Biochemist: This site on a spore coat protein from Desulfuribacillus is largely helical, with phenylalanines and methionines lying among charged side chains. How does a nanobody cover the greasy parts while accommodating the charges?

The target sequence is: MNKVSWLKDVLENKVYRQTFFNNVMVKMTNPEARQFFAQMRDDEMRQIIILQQKIDTYTKAKNPVNISPFR

The starting nanobody is: QVQLQESGGGLVQAGDSLRLSCAASGRIFSDNVAGWFRQAPGKEREFVAASWSRTGYADSVKGRFTISRNNAKNTVYLQMNSLKPEDTAVYYCVAFIADYYLFRELGGKYEYWGQGTQVTVSS

Here is the predicted structure of the unmutated complex.
Amino acid sequence: MNKVSWLKDVLENKVYRQTFFNNVMVKMTNPEARQFFAQMRDDEMRQIIILQQKIDTYTKAKNPVNISPFR
Amino acid sequence: QVQLQESGGGLVQAGDSLRLSCAASGRIFSDNVAGWFRQAPGKEREFVAASWSRTGYADSVKGRFTISRNNAKNTVYLQMNSLKPEDTAVYYCVAFIADYYLFRELGGKYEYWGQGTQVTVSS
């Protein structure tokens, strides 16, 4: 099965989750609730950055530059 | 679909303890935020506690209340110690859907609330 596709599905879930935590956080009036959801958002963002780098590495390895001898 | 059912409320004396439970009709809590809110008569619904990879509490309950969960039983708990008359409220269990695929399966609804359980603390 396609590993890059699976990794992109995982990435999609994390991007949703980061956005979700931010959206819930902005609705909260209680400072402790806002801090809870903001921390969860920030944790997710760090994981997204790592996963995106991993996907980029796999994409380069699977799709090397196509070089025509007649360029 | 998703249904949440609170239990464990009642009438108690100041200084007493209560444990609230919230059972879900599906495997909802293992990958999603579990929370407790409360509403006293004439007041806005206020945050009490939430649990995901971390836990958070309102200042008014820190050190007295503890949120916990048993994902195998699809249940979340609120242990309430040293209860005060000011804790009198209807307590609501909530699930916030933090999993994208479940969010899509549920038609884009991302928060589910129980019916509430009454906690009354007399002096």

Structural biologist: We can compare substitutions, each made on the best design so far. All the structures and binding outcomes here are computed predictions, not measurements. Numbering runs sequentially along each chain, without an antibody scheme.

Biochemist: What does the first trial, Ile97→Ala in the binder's CDR3 loop, do?

Structural biologist: Ile97 makes a backbone hydrogen bond to target Tyr16. The calculation is indifferent to the substitution. Alanine keeps that bond, so the larger side chain probably adds little.

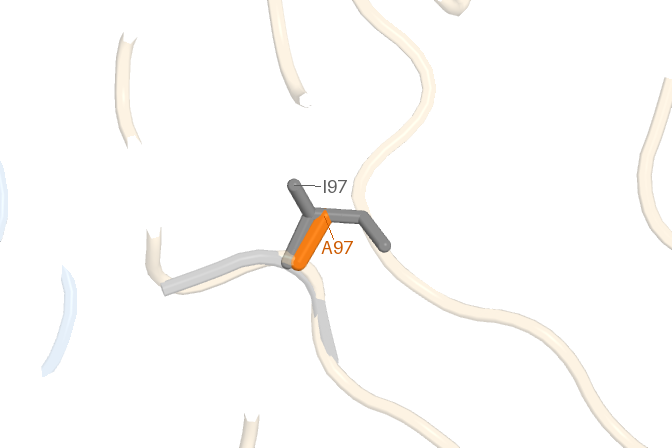
Ile97→Ala is shown with the old side chain gray and the new one orange; target residues, blue in close-ups, are too distant to appear here. The close-ups each come from a single predicted structure, whose polar contacts are dashed; the text goes by what most predictions agree on, which may be fewer bonds.

Biochemist: And adding a hydroxyl with Phe103→Tyr?

Structural biologist: Phe103, also in CDR3, rests against target Tyr16. The variant performs about the same in silico. Tyrosine preserves that contact, although binder Tyr101 stops packing against target Asn13.

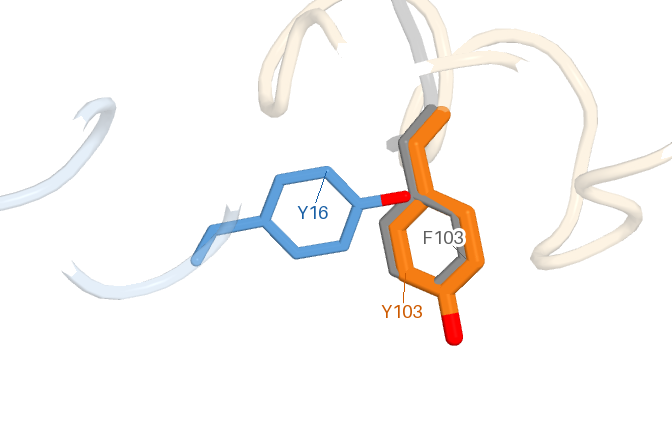
Phe103→Tyr is shown beside target Tyr16.

Biochemist: What about Tyr100→His in the same loop?

Structural biologist: Tyr100 lies against target Glu12, Asn13 and Tyr16, with a backbone hydrogen bond to Asn13. The modelled interaction holds steady. Histidine retains only Tyr16, and binder Asp99 and Tyr101 also lose contacts with Asn13. The contacts don't explain why those losses are tolerated.

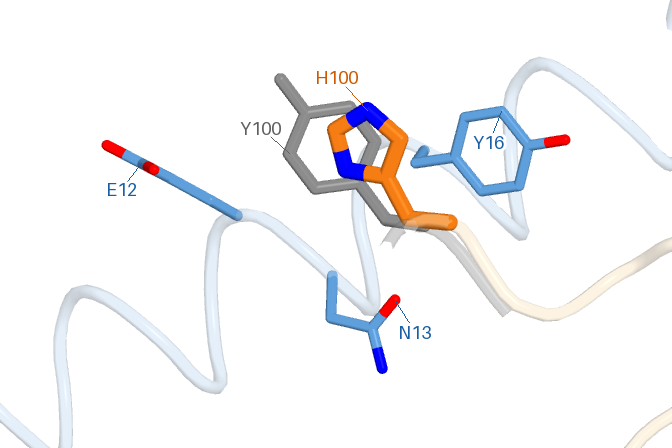
Tyr100→His appears with target Glu12, Asn13 and Tyr16.

Biochemist: And next door, Tyr101→His?

Structural biologist: Tyr101 hydrogen-bonds to the backbone of target Asp9 and leans on Asn13. Neither version is preferred by the calculation. Histidine merely grazes Asn13, suggesting that the tyrosine's contacts are dispensable.

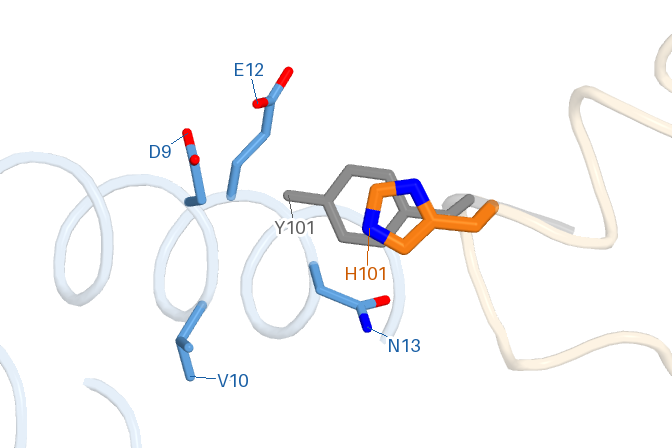
Tyr101→His appears with target Asp9, Val10, Glu12 and Asn13.

Biochemist: How does Phe96→Ile fare?

Structural biologist: Phe96, early in CDR3, meets a hydrophobic cluster of target Phe20, Val24 and Phe37. The substitution underperforms in silico, so phenylalanine stays. Isoleucine reaches only Phe20, and binder Asp99 loses its hydrogen bond to target Asn13. A shorter, branched side chain probably cannot span the cluster as the ring does.

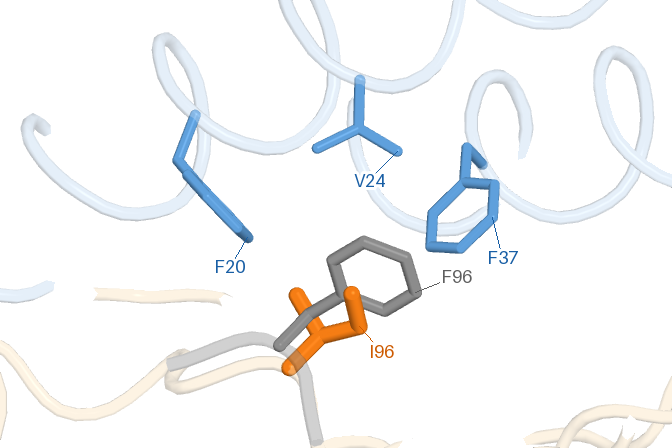
Phe96→Ile is shown with target Phe20, Val24 and Phe37.

Biochemist: What happens in CDR2 with Arg54→Leu?

Structural biologist: Arg54 contacts target Gln39, Met40 and Asp43, forming a salt bridge with Asp43 while close to positively charged Arg46. Predicted binding is essentially unchanged. Leucine keeps only Met40, and binder Ala98 loses contact with target Phe21. Relief from repulsion may offset the lost bridge.

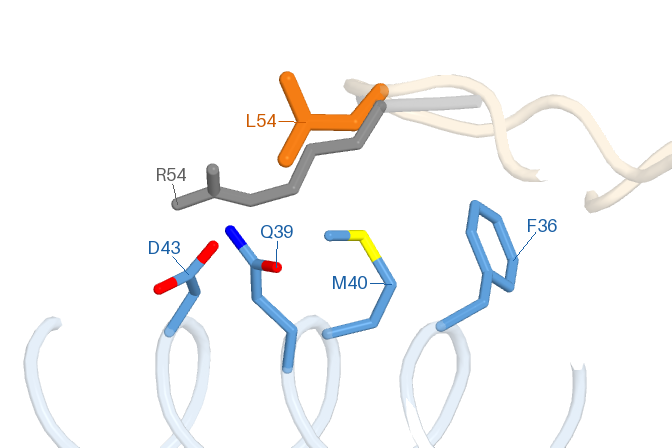
Arg54→Leu appears with target Phe36, Gln39, Met40 and Asp43.

Biochemist: And Tyr57→Leu?

Structural biologist: This CDR2 tyrosine only brushes target Glu32. The designs come out about level in silico. Leucine is similarly peripheral, which probably leaves little to gain or lose.

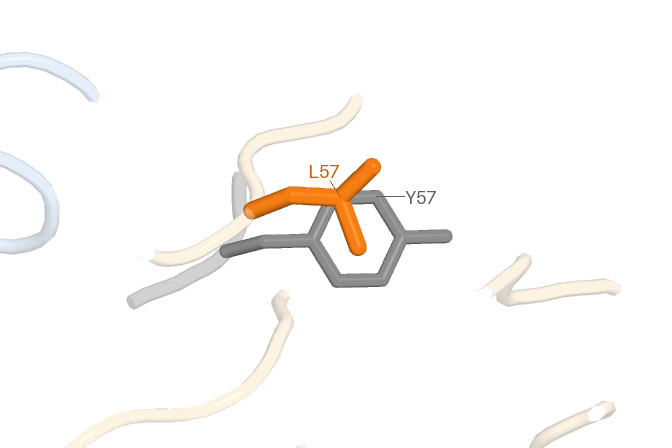
Tyr57→Leu is shown with no target residue near enough to draw.

Biochemist: Does introducing a charge with Thr55→Lys matter?

Structural biologist: Thr55, in CDR2, hardly reaches target Phe36. The calculation registers no real difference. Lysine makes equally marginal contact, so its charge presumably stays in solvent.

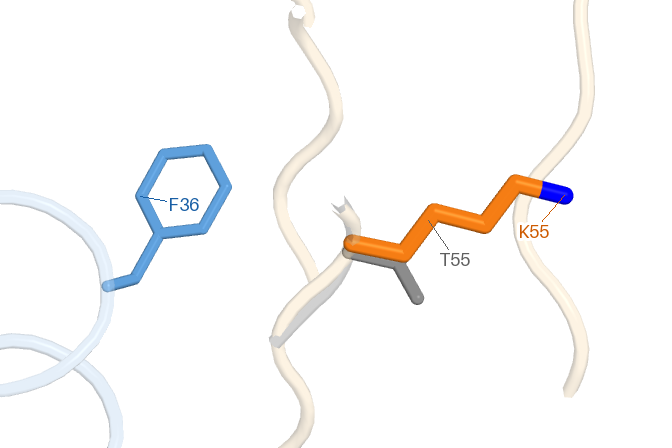
Thr55→Lys is shown near target Phe36.

Biochemist: What does Tyr100→Leu do?

Structural biologist: Tyr100 still covers target Glu12, Asn13 and Tyr16. With leucine the modelled interaction gets stronger, making this the best design so far. The packing and the backbone hydrogen bond to Asn13 survive, and binder Arg104 gains a salt bridge to target Glu12. Leucine may preserve a fit that histidine loses while leaving room for that bridge.

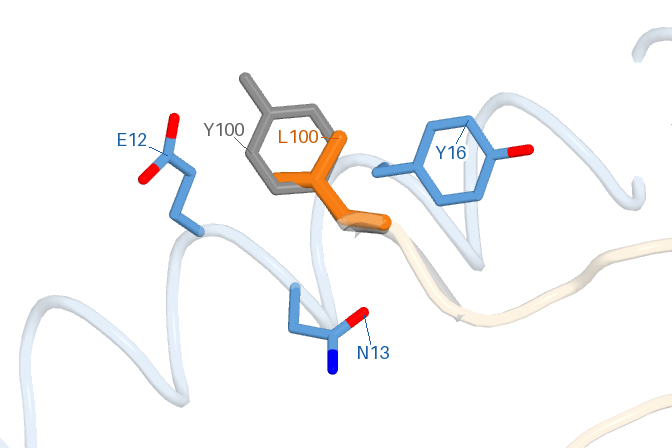
Tyr100→Leu appears with target Glu12, Asn13 and Tyr16.

Biochemist: With Leu100 in place, what about Trp52→Phe?

Structural biologist: Trp52 in CDR2 sits against target Arg17, Phe21 and Met40. Phenylalanine is favored by the calculation and is carried forward. It touches the same residues, while a backbone hydrogen bond between binder Asp59 and target Glu32 disappears. The smaller, less polar ring may settle more comfortably here, though the contacts alone don't show why.

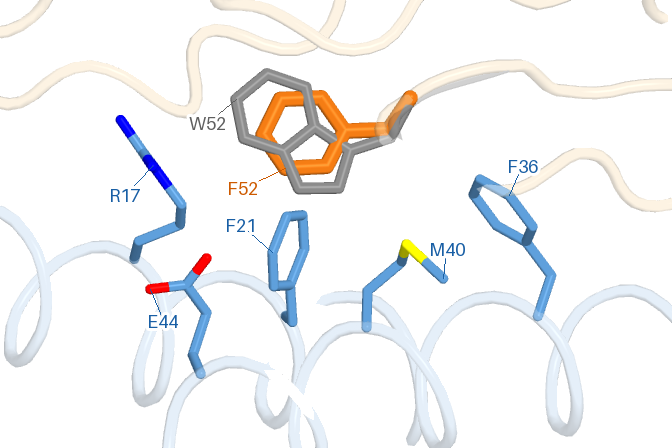
Trp52→Phe is shown among target Arg17, Phe21, Phe36, Met40 and Glu44.

Biochemist: And Arg54→Lys on that background?

Structural biologist: Arg54 now lies along target Gln39 and Met40 and pairs with Asp43. Lysine performs comparably in silico, so arginine stays. Lysine loses Gln39 but keeps Met40, the salt bridge and the proximity to target Arg46, and binder Asp59 regains its backbone bond. Given the leucine result too, this position seems permissive.

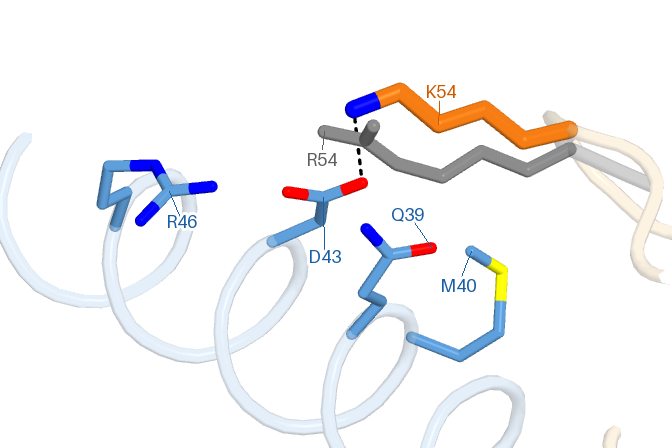
Arg54→Lys appears with target Gln39, Met40, Asp43 and Arg46.

Biochemist: What comes of the added bulk in Ser51→Tyr?

Structural biologist: Ser51 in CDR2 just skims target Phe36. Modelled binding stays much as it was. Tyrosine also only skims it, so the added ring apparently finds no useful surface.

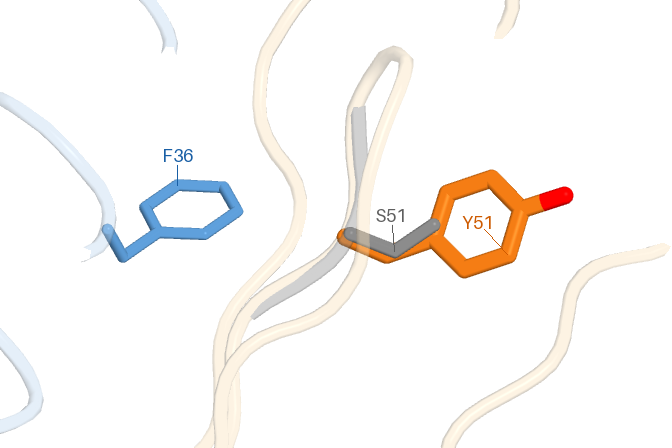
Ser51→Tyr is shown near target Phe36.

Biochemist: And Thr55→Tyr?

Structural biologist: Thr55 is at the fringe of target Phe36. The calculation has no clear preference. Like lysine, tyrosine remains on that fringe, suggesting that the position is poorly placed to engage the ring.

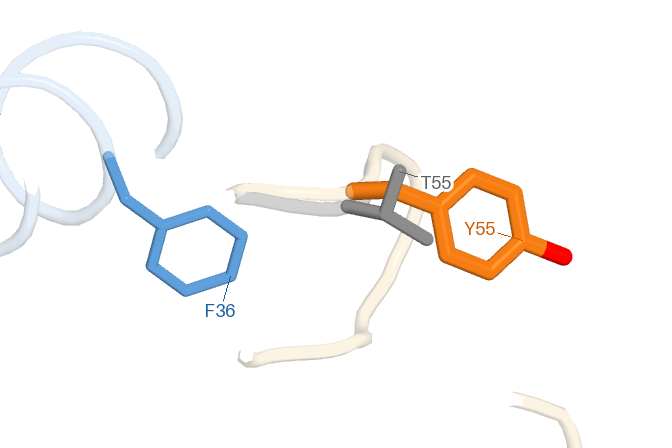
Thr55→Tyr appears with target Phe36.

Biochemist: How about Ala58→Val?

Structural biologist: Ala58 in CDR2 makes glancing contact with target Glu32. The result is roughly a tie in silico. Valine brushes target Asn30 as well, probably too lightly to matter.

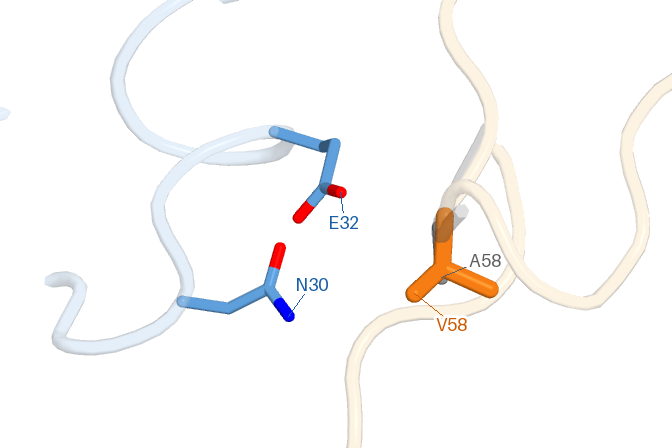
Ala58→Val is shown with target Asn30 and Glu32.

Biochemist: What happens with Ala98→Glu?

Structural biologist: Ala98 in CDR3 nestles against target Arg17, Phe20 and Phe21, with a backbone hydrogen bond to Arg17. Glutamate is strongly disfavored by the calculation, so alanine stays. Those contacts all persist; binder Asp59 even regains its bond to target Glu32, and binder Phe96 its contact with target Val24. The likely cost is crowding a carboxylate against aromatic rings and stripping away its water, with no salt bridge to Arg17 in return.

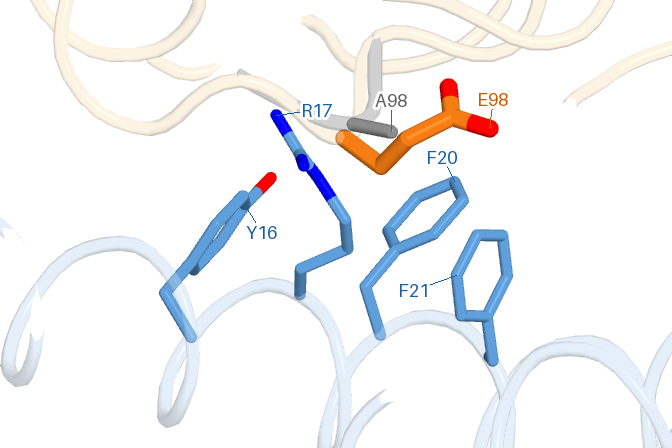
Ala98→Glu appears with target Tyr16, Arg17, Phe20 and Phe21.

Biochemist: And Tyr110→Thr?

Structural biologist: Tyr110, late in CDR3, touches target Phe20 and hydrogen-bonds to Lys27. Threonine outperforms it in silico and joins the best design so far. It keeps Phe20 and gives up the hydrogen bond. A compact side chain may let the loop sit better, but no new contact accounts for the gain.

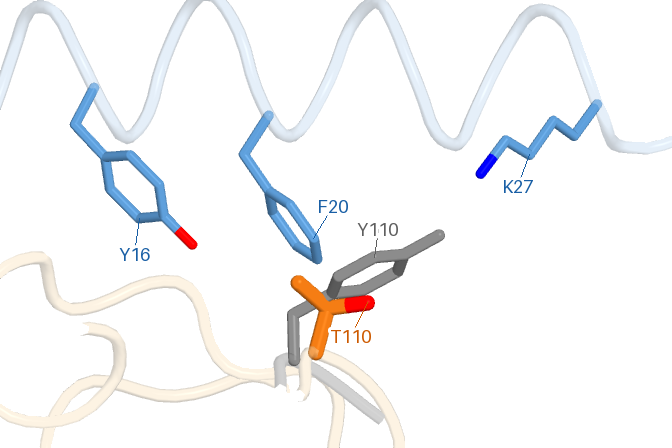
Tyr110→Thr is shown with target Tyr16, Phe20 and Lys27.

Biochemist: What does Val33→Ala do in CDR1?

Structural biologist: Val33 fits against target Phe21, Phe36 and Phe37. The modelled interaction is about as strong with alanine, and valine is retained. Alanine only grazes Phe21, so the lack of a penalty isn't evident from the contacts.

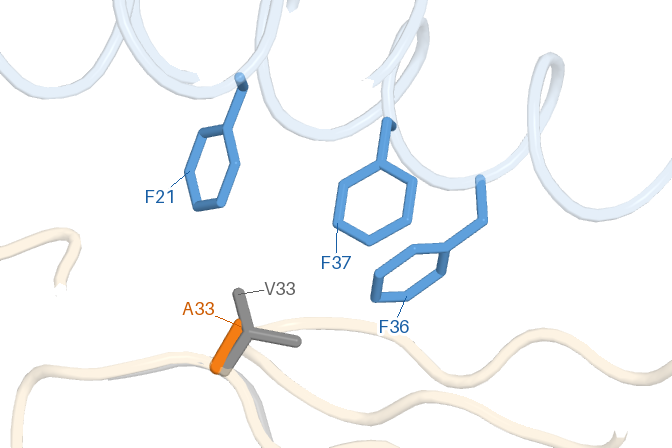
Val33→Ala appears with target Phe21, Phe36 and Phe37.

Biochemist: Which design is best overall?

Structural biologist: The one carrying Trp52→Phe/Tyr100→Leu/Tyr110→Thr. It outperforms the starting nanobody in silico by a large margin, although confidence in its predicted interface is moderate.

Its sequence is: QVQLQESGGGLVQAGDSLRLSCAASGRIFSDNVAGWFRQAPGKEREFVAASFSRTGYADSVKGRFTISRNNAKNTVYLQMNSLKPEDTAVYYCVAFIADLYLFRELGGKTEYWGQGTQVTVSS

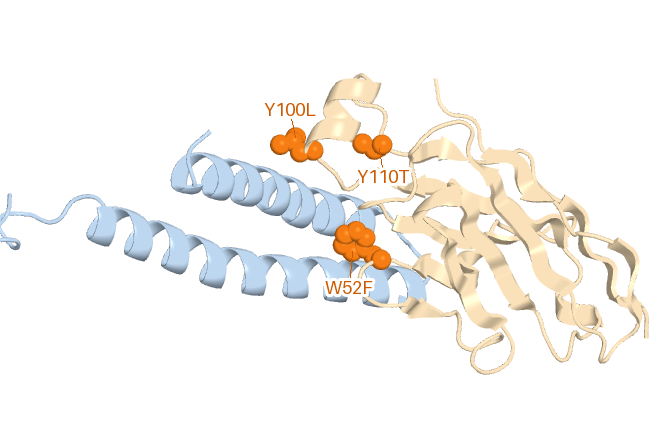
The whole complex shows the target in pale blue and the binder in pale orange, with side chains that differ from the start as orange spheres.

Biochemist: So what does this target want from a binder?

Structural biologist: The predictions favor uncharged side chains of the right size over the target's Phe20, Phe21 and Phe37. On the binder, that means phenylalanine's reach at 96, small alanine at 98, phenylalanine over tryptophan at 52, and compact threonine at 110. At the more polar end, they favor leucine at 100, accompanied in the model by salt bridges from binder Arg104 to target Glu12 and binder Asp99 to target Arg17. The binder's framework residues Phe37 and Phe47 and its CDR2 Ala50 add packing, but these and the two bridging residues are untested.

Binder positions 51, 55, 57 and 58 lie at the margin, and the substitutions tried there make little predicted difference, as do those at 33, 54, 97, 101 and 103. What the predictions argue against is trading the ring at 96 for a shorter branched chain and, above all, putting a larger, negatively charged side chain at 98.